# Side chains at the interface of a minibinder and a DUF2947 protein

The starting design was a helical minibinder of 63 residues, set against a DUF2947 domain-containing protein from Neptunomonas.

Target sequence: MNYTPINEYRYLWFYQHKDMPVPEDDLVQIKPLSSARASEIWALNISTDSLDASALAKDDWASKADTWLEKGFWQGAWDSDAEALPEVLAEFIQWEGNSIVYFCYAGEHIVETTWDVFRRHWKNFLFLDDGPLLIGKKRKEAVQFQQNGSFAVGKRP

Starting binder: MKQTPKERKEGREQFKALMRRFAKKNGIPSSQQFIFEFPELIKDPKDREEFEKLWDELVEKFI

Here is the predicted structure of the unmutated complex.
Amino acid sequence: MNYTPINEYRYLWFYQHKDMPVPEDDLVQIKPLSSARASEIWALNISTDSLDASALAKDDWASKADTWLEKGFWQGAWDSDAEALPEVLAEFIQWEGNSIVYFCYAGEHIVETTWDVFRRHWKNFLFLDDGPLLIGKKRKEAVQFQQNGSFAVGKRP
Amino acid sequence: MKQTPKERKEGREQFKALMRRFAKKNGIPSSQQFIFEFPELIKDPKDREEFEKLWDELVEKFI
């Protein structure tokens, strides 16, 4: 089984937040992975040596400085009335709107969606846990969010 | 609408403050305080149960 049904997902309430509710048409595109499927995606794309996006191993590609090509500050935009992702991030990522993306909190906690849905609702995905990785299923670009409110954009191997 | 940006930030900080309180009480390092597996790091069953109850009360305020 590849997906946890959204109504059984412990963090469904991120998307039901009364000030930032995700409309049903978008919510059906937000697909938490089962623990087993998330572990597979994590091991294939992120790390065999770590289990948490905020505590990656030294040799993981996301831990290498030359992975990251530009940096920005996401917390200011999150705290404001701005709806869009920070400009540095939005200009770096040129994915088609229907591109499949993985928002990776941890080795057993990944949410699958599309680029358009993520762009519209990125604040919901970042309500808690300020350190996740965003990757594309078929694309090399990646975003690393940091608990200090910064982000980096780059390309994975 | 809704909360102002300040109120949104303050609401999110209530969850973080709860995690900090139980991390301090249970000796959990700062690198592990704001992860989704945080409740599993609380080894005292009474503390974990209390954390989960308080967490659920906060969630009810924001949905």

The binder's first helix lay across target W78 and F127, among several aspartates. A loop placed binder F36 against a cluster of aromatic side chains, and the third helix covered target W13 and H17. All structures and effects on binding described here were computed, not measured.

Each mutant was made from the current lead, initially the starting design, and compared with it. Mutations always refer to the binder.

## 1. F15→I/F62→Y

In the first helix, F15 rested against target W13, F127 and L128. In the third, F62 touched target H17 and shared a backbone hydrogen bond with target K18. The mutant was predicted to be a poorer binder than the current lead and was dropped. No reliable pose emerged, so contacts could not explain the result.

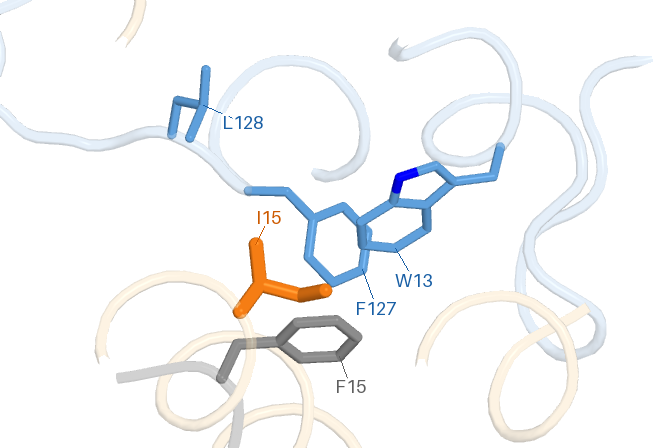
F15→I, with the old side chain in gray, the new one in orange, and target W13, F127 and L128 in blue. Here and below, any dashes link polar atoms that lie close in one sampled model; the text goes by what most predictions agree on, which may be fewer bonds.

## 2. R8→W/K16→N

In the first helix, R8 lay on target M20 and W78 and hydrogen-bonded to the target S80 backbone, but sat near the positive target K123. Binder K16 formed a salt bridge with target D130. With these mutations, the target was expected to be held more tightly, and the mutant became the current lead.

The pose shifted, and W8 nestled among target H17, M20, W78, K123, N124 and F127, while N16 only grazed target L128. A broad, neutral ring plausibly filled this site without charge repulsion, although the two mutations were not separated.

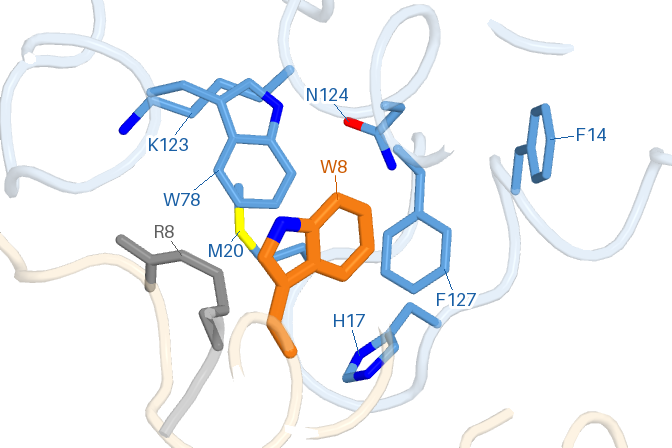
R8→W among target H17, M20, W78, K123, N124 and F127.

## 3. P5→M/I35→K/F62→T

P5, early in the first helix, touched target D19 and M20. Loop residue I35 lay along target L128, D129 and D130, and binder F62 met target H17. The mutations strengthened predicted binding, and all three were carried forward.

M5 reached target D79 and S80. K35 formed salt bridges with target D52 and D130 and a hydrogen bond with target S54. T62 touched target W13 and H17 and bonded backbone to backbone with target K18. Placing a positive charge beside acidic residues may have helped, but any of the three could have contributed.

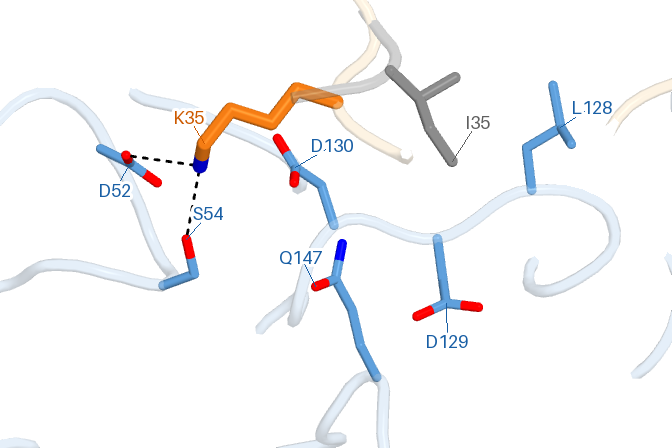
I35→K beside target D52, S54, L128, D129 and D130.

## 4. K9→E/F34→W

K9 in the first helix leaned on target D79, and F34 in the loop on target Q147. Modelling suggested much poorer binding, so the current lead stood. Both new side chains kept the same partners, but E9 put a negative charge beside target D79. Repulsion was a reasonable explanation, though the bulk of W34 could also have mattered.

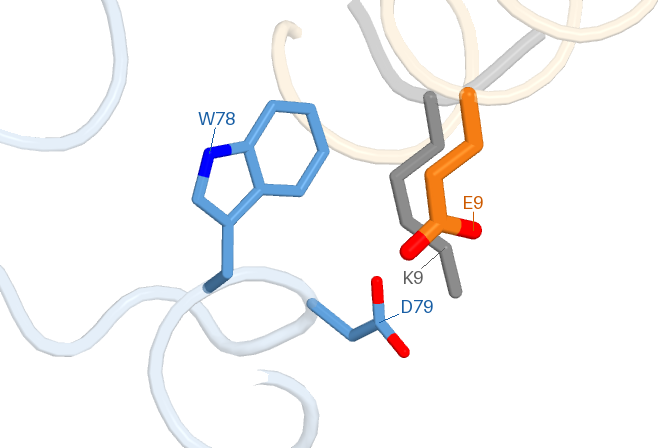
K9→E next to target W78 and D79.

## 5. M5→E/F36→A

M5 touched target D79 and S80, while F36 sat among target Y11, F14, Y105, H109, L128 and D130. The change sharply decreased computed affinity and was not kept.

In a shifted pose, A36 retained only target H109. E5 hydrogen-bonded to the backbone of target D81 but approached its negative side chain. Lost aromatic packing and added repulsion were both plausible costs.

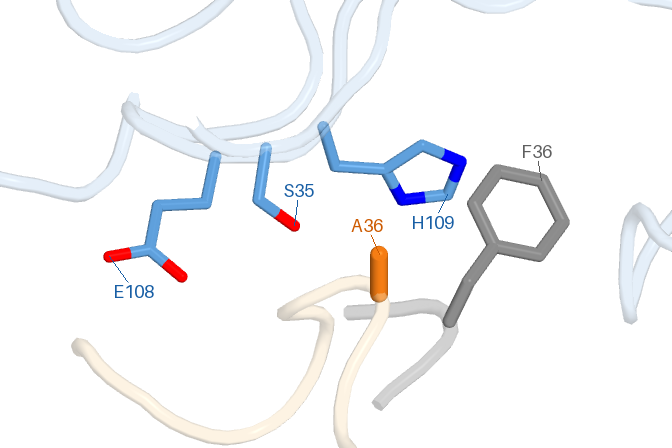
F36→A near target S35, E108 and H109, with the old binder laid onto the new pose.

## 6. K2→L/E7→D

Near the binder's N terminus, K2 touched target D81 and hydrogen-bonded to it through the main chain. E7 sat close to the similarly charged target D19. Predicted binding was on par with the current lead, which stayed in place.

L2 preserved the hydrogen bond, and D7 remained near target D19. This probably explained the tie: a backbone bond can survive a side-chain swap, and exchanging acids leaves the charge unchanged.

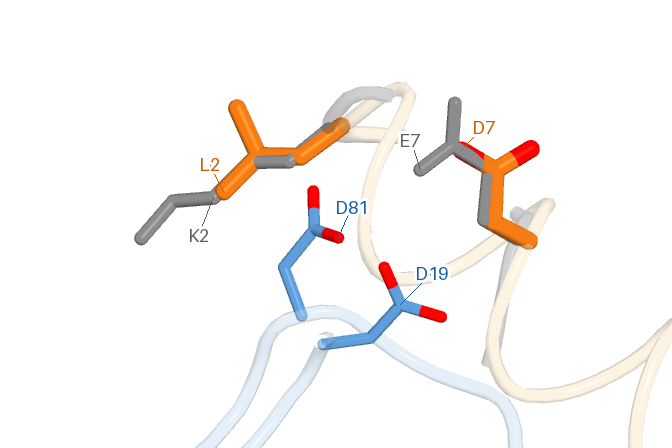
K2→L/E7→D with target D19 and D81.

## 7. K2→G/R12→M

K2 contacted target D81. R12, in the first helix, lay on target W78 and F127, formed a salt bridge with target D129, and hydrogen-bonded to target Q75 and the backbone of target L126 and F127. With this pair, the target was expected to be held far more weakly, and neither mutation was retained.

The complex could not be modelled with confidence. Methionine lacks arginine's charge and hydrogen-bond donors, a likely handicap here, although glycine might also have loosened the terminus.

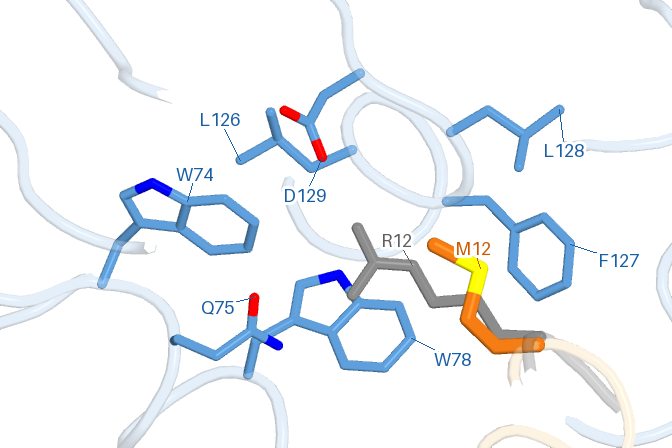
R12→M near target Q75, W78, L126, F127 and D129, with the mutant laid onto the earlier pose.

## 8. W8→R/T62→F

W8 filled the site around target M20, W78 and F127, and T62 touched target W13 and H17. Restoring the starting residues greatly weakened modelled binding, leaving the current lead unchanged.

R8 gained a salt bridge with target E83, but lost packing against target H17, N124 and F127 and again approached target K123. F62 kept target H17 but not W13. The new ion pair apparently could not offset the losses.

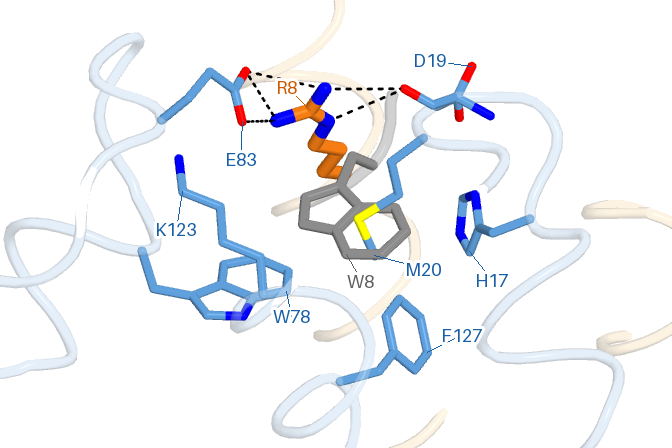
W8→R among target H17, M20, W78, E83, K123 and F127.

## 9. R12→W/I63→K

R12 made its hydrogen bonds around target F127, while the binder's terminal I63 rested on target W13 and Q16. The calculations suggested far poorer binding, and the mutant was set aside. Its placement was too uncertain to read contacts from. Chemically, tryptophan could not reproduce arginine's salt bridge, and lysine may have been a poor substitute for a hydrophobic cover on target W13.

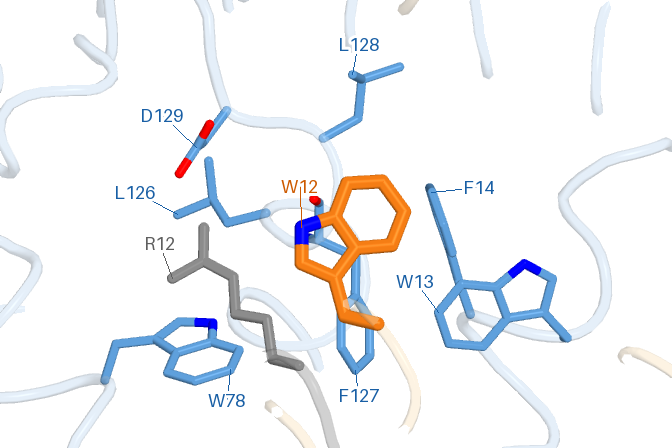
R12→W with target W78, L126, F127 and D129.

## 10. F34→R/T62→F

F34 touched only target Q147, and T62 lay against target W13 and H17. The change increased predicted affinity, making this mutant the current lead.

R34 formed a salt bridge with target D130 and a hydrogen bond to the target Q147 backbone. F62 spanned target W13, H17 and F127 while keeping its backbone bond to target K18. Both charge pairing and wider packing could have helped. Since T62→F also appeared in mutant 8, that earlier loss more likely came from W8→R.

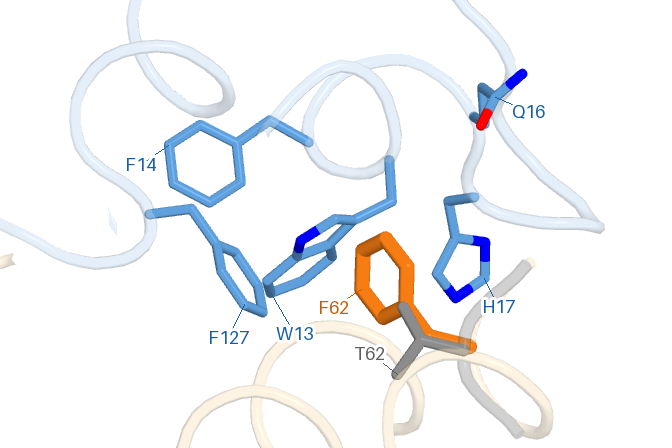
T62→F against target W13, H17 and F127.

## 11. K9→Y/F36→Q

K9 touched target D79, and F36 occupied the cluster of target Y11, F14, Y105 and H109. The mutant was predicted to be a much poorer binder than the current lead and was discarded.

Y9 hydrogen-bonded to target Q75 and D79, but the binder shifted, and Q36 moved toward target T4, Y9 and L33. A polar amide probably could not anchor the loop as the phenyl ring had, despite making new hydrogen bonds.

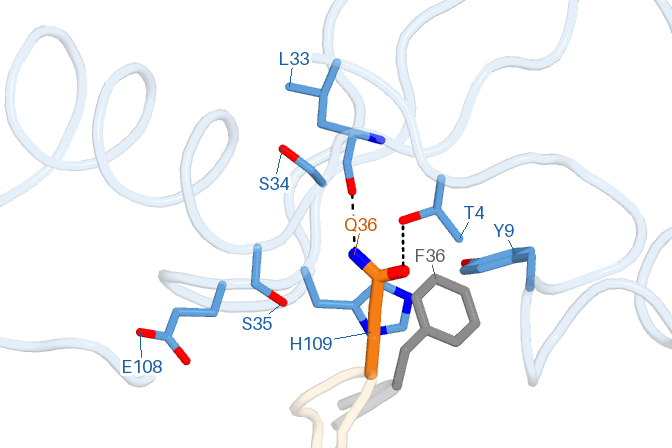
F36→Q near target T4, Y9, L33 and H109, with the old binder superimposed on the new pose.

## 12. R12→I/F36→I

R12 lay on target W78 and F127, now pairing with target D130, while F36 sat in the aromatic cluster. With isoleucine at both positions, the target was expected to be held much more weakly, so the current lead remained.

The pose moved. I12 touched target W13 and F127 without arginine's polar bonds, and I36 reached only target Y9 and H109. Hydrophobicity alone seemed insufficient to replace this pair.

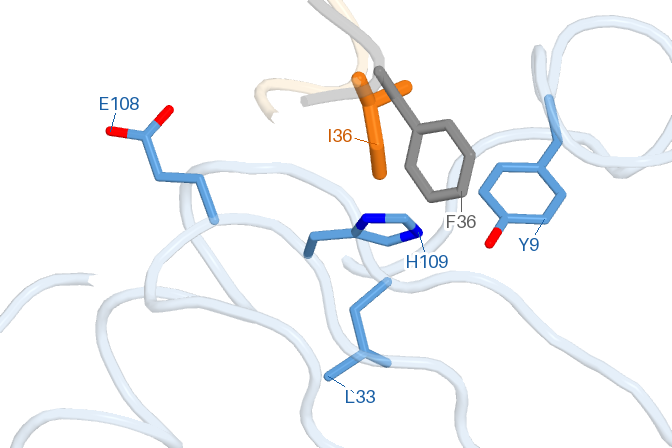
F36→I near target Y9 and H109, with the old binder placed on the new pose.

## 13. R34→M/P39→D

R34 engaged target D130 and Q147, whereas P39, in the second helix, had no consistent partner. The mutations weakened computed binding and were not adopted.

M34 settled against target Y105, L128 and D130 without a salt bridge, and D39 merely brushed target R10. Binder F36 also lost contact with target Y11. The missing charge pair may have mattered, as may replacing a rigid proline near the loop.

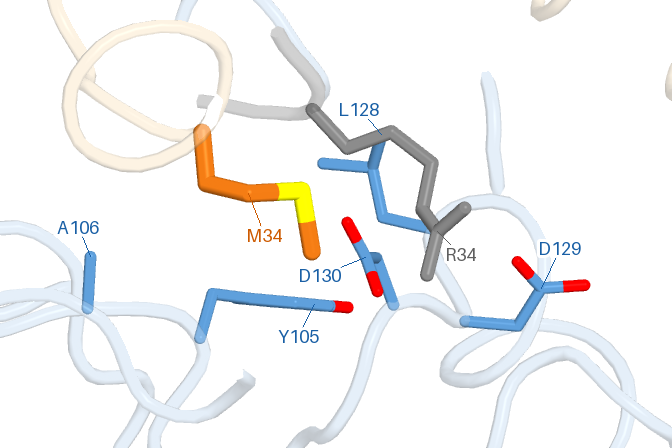
R34→M beside target Y105, L128 and D130, with the old binder overlaid on the new pose.

## 14. K35→P/F62→Q

K35 bonded to target D52 and S54, and F62 covered target W13, H17 and F127. Modelling suggested essentially unchanged binding, and the current lead was retained.

P35 lay against target L128 and D129, while binder R34 took over the salt bridge to target D52. Q62 still touched target W13, kept the backbone bond to target K18 and added a hydrogen bond to target H17. These replacements plausibly balanced what was lost.

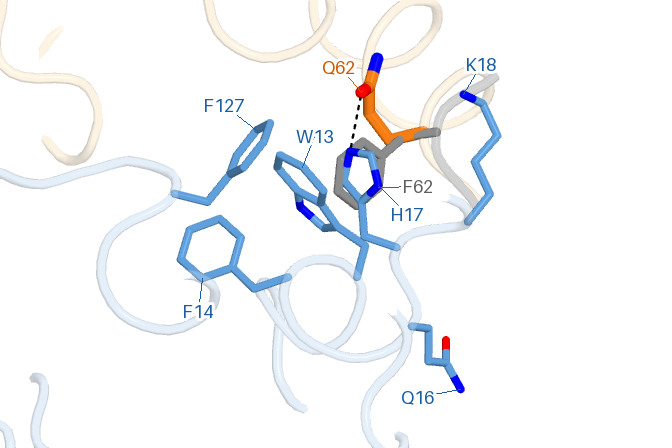
F62→Q with target W13, H17, K18 and F127.

## 15. W8→F/R12→W

W8 and R12, a helical turn apart, both pressed on target W78 and F127, and R12 also paired with target D130. The change greatly decreased predicted affinity and was rejected. No dependable pose was available to explain why. Every replacement of R12 had accompanied a large loss, which cast suspicion on that mutation, though the smaller ring at position 8 was never tested alone.

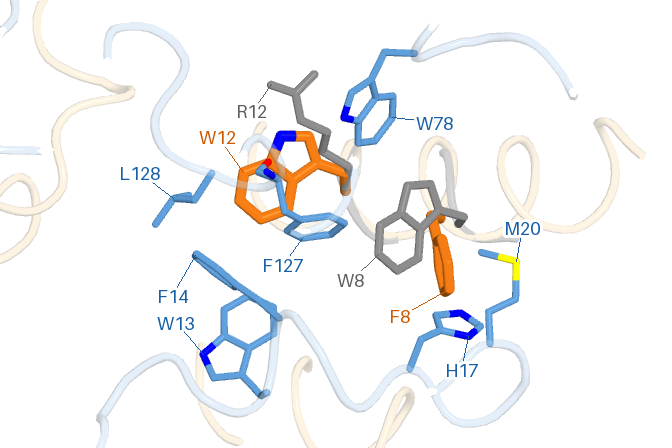
W8→F/R12→W near target H17, M20, W78 and F127, with the mutant laid onto the earlier pose.

## 16. F36→E/I63→R

F36 contacted the aromatic cluster and target L128 and D129, while I63 touched target W13 and Q16. The mutant was computed to be a far poorer binder than the current lead and went no further.

The binder shifted, with E36 meeting target Y9 and the target R10 backbone, and R63 scarcely reaching target Q16 and K18. Burying a carboxylate among aromatic rings is costly, which probably helped displace the loop.

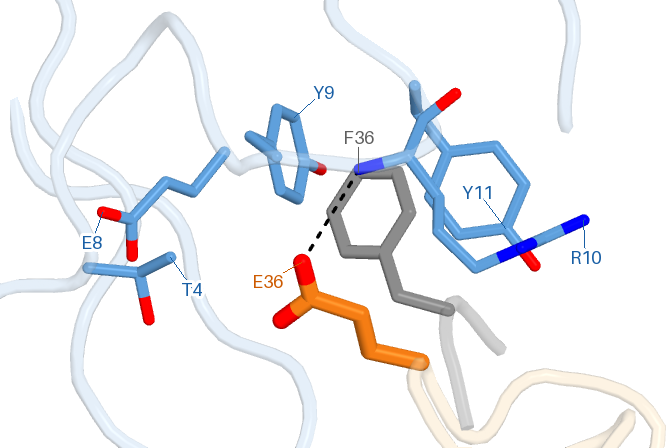
F36→E near target Y9, R10 and Y11, with the old binder laid onto the new pose.

## 17. W8→R/K9→R

W8 touched target H17, M20, W78, N124 and F127, and K9 touched target D79. With two arginines there, the target was expected to be held far more weakly, and neither was kept.

R9 preserved the contact with target D79. R8 paired with target E83 but sat near target K123 and no longer reached target W78 or F127. As in mutant 8, losing the tryptophan seemed the likelier cause.

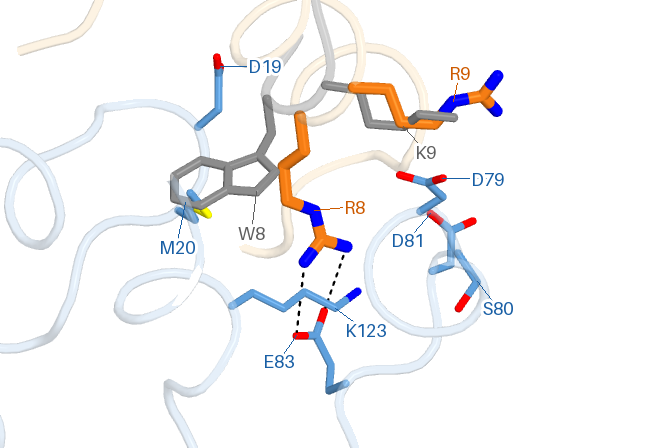
W8→R/K9→R among target D19, M20, D79, E83 and K123.

## What the target wants from a binder

The best design overall was mutant 10, which differed from the start by P5→M/R8→W/K16→N/F34→R/I35→K. Its interface was confidently modelled, and its predicted binding was far better than that of the starting design.

Final binder: MKQTMKEWKEGREQFNALMRRFAKKNGIPSSQQRKFEFPELIKDPKDREEFEKLWDELVEKFI

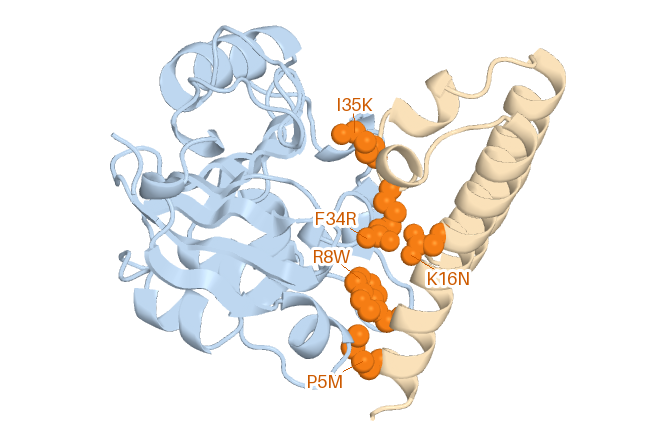
The final complex, with the target in pale blue, the binder in pale orange and side chains that differ from the start as orange spheres.

Because mutations always came in groups, preferences at single positions remained inferences. The predictions favored three binder anchors: tryptophan at 8 among target M20, W78 and F127; arginine at 12, combining packing with bonds to the target F127 backbone and a nearby aspartate; and phenylalanine at 36 among target Y11, F14, Y105 and H109.

Around these, they favored positive loop residues at 34 and 35 facing target D130 and D52, although proline at 35 was tolerated with R34 present. Binder F15, W55, V59 and I63 supplied a hydrophobic cover for target W13. Positions 2 and 62, which hydrogen-bonded through the backbone, accepted more than one kind of side chain.

The predictions argued against replacing R12, putting arginine at 8 beside target K123, or removing the ring at 36. With less certainty, they also disfavored acids at 5 and 9, near target D81 and D79, and a positive side chain at 63.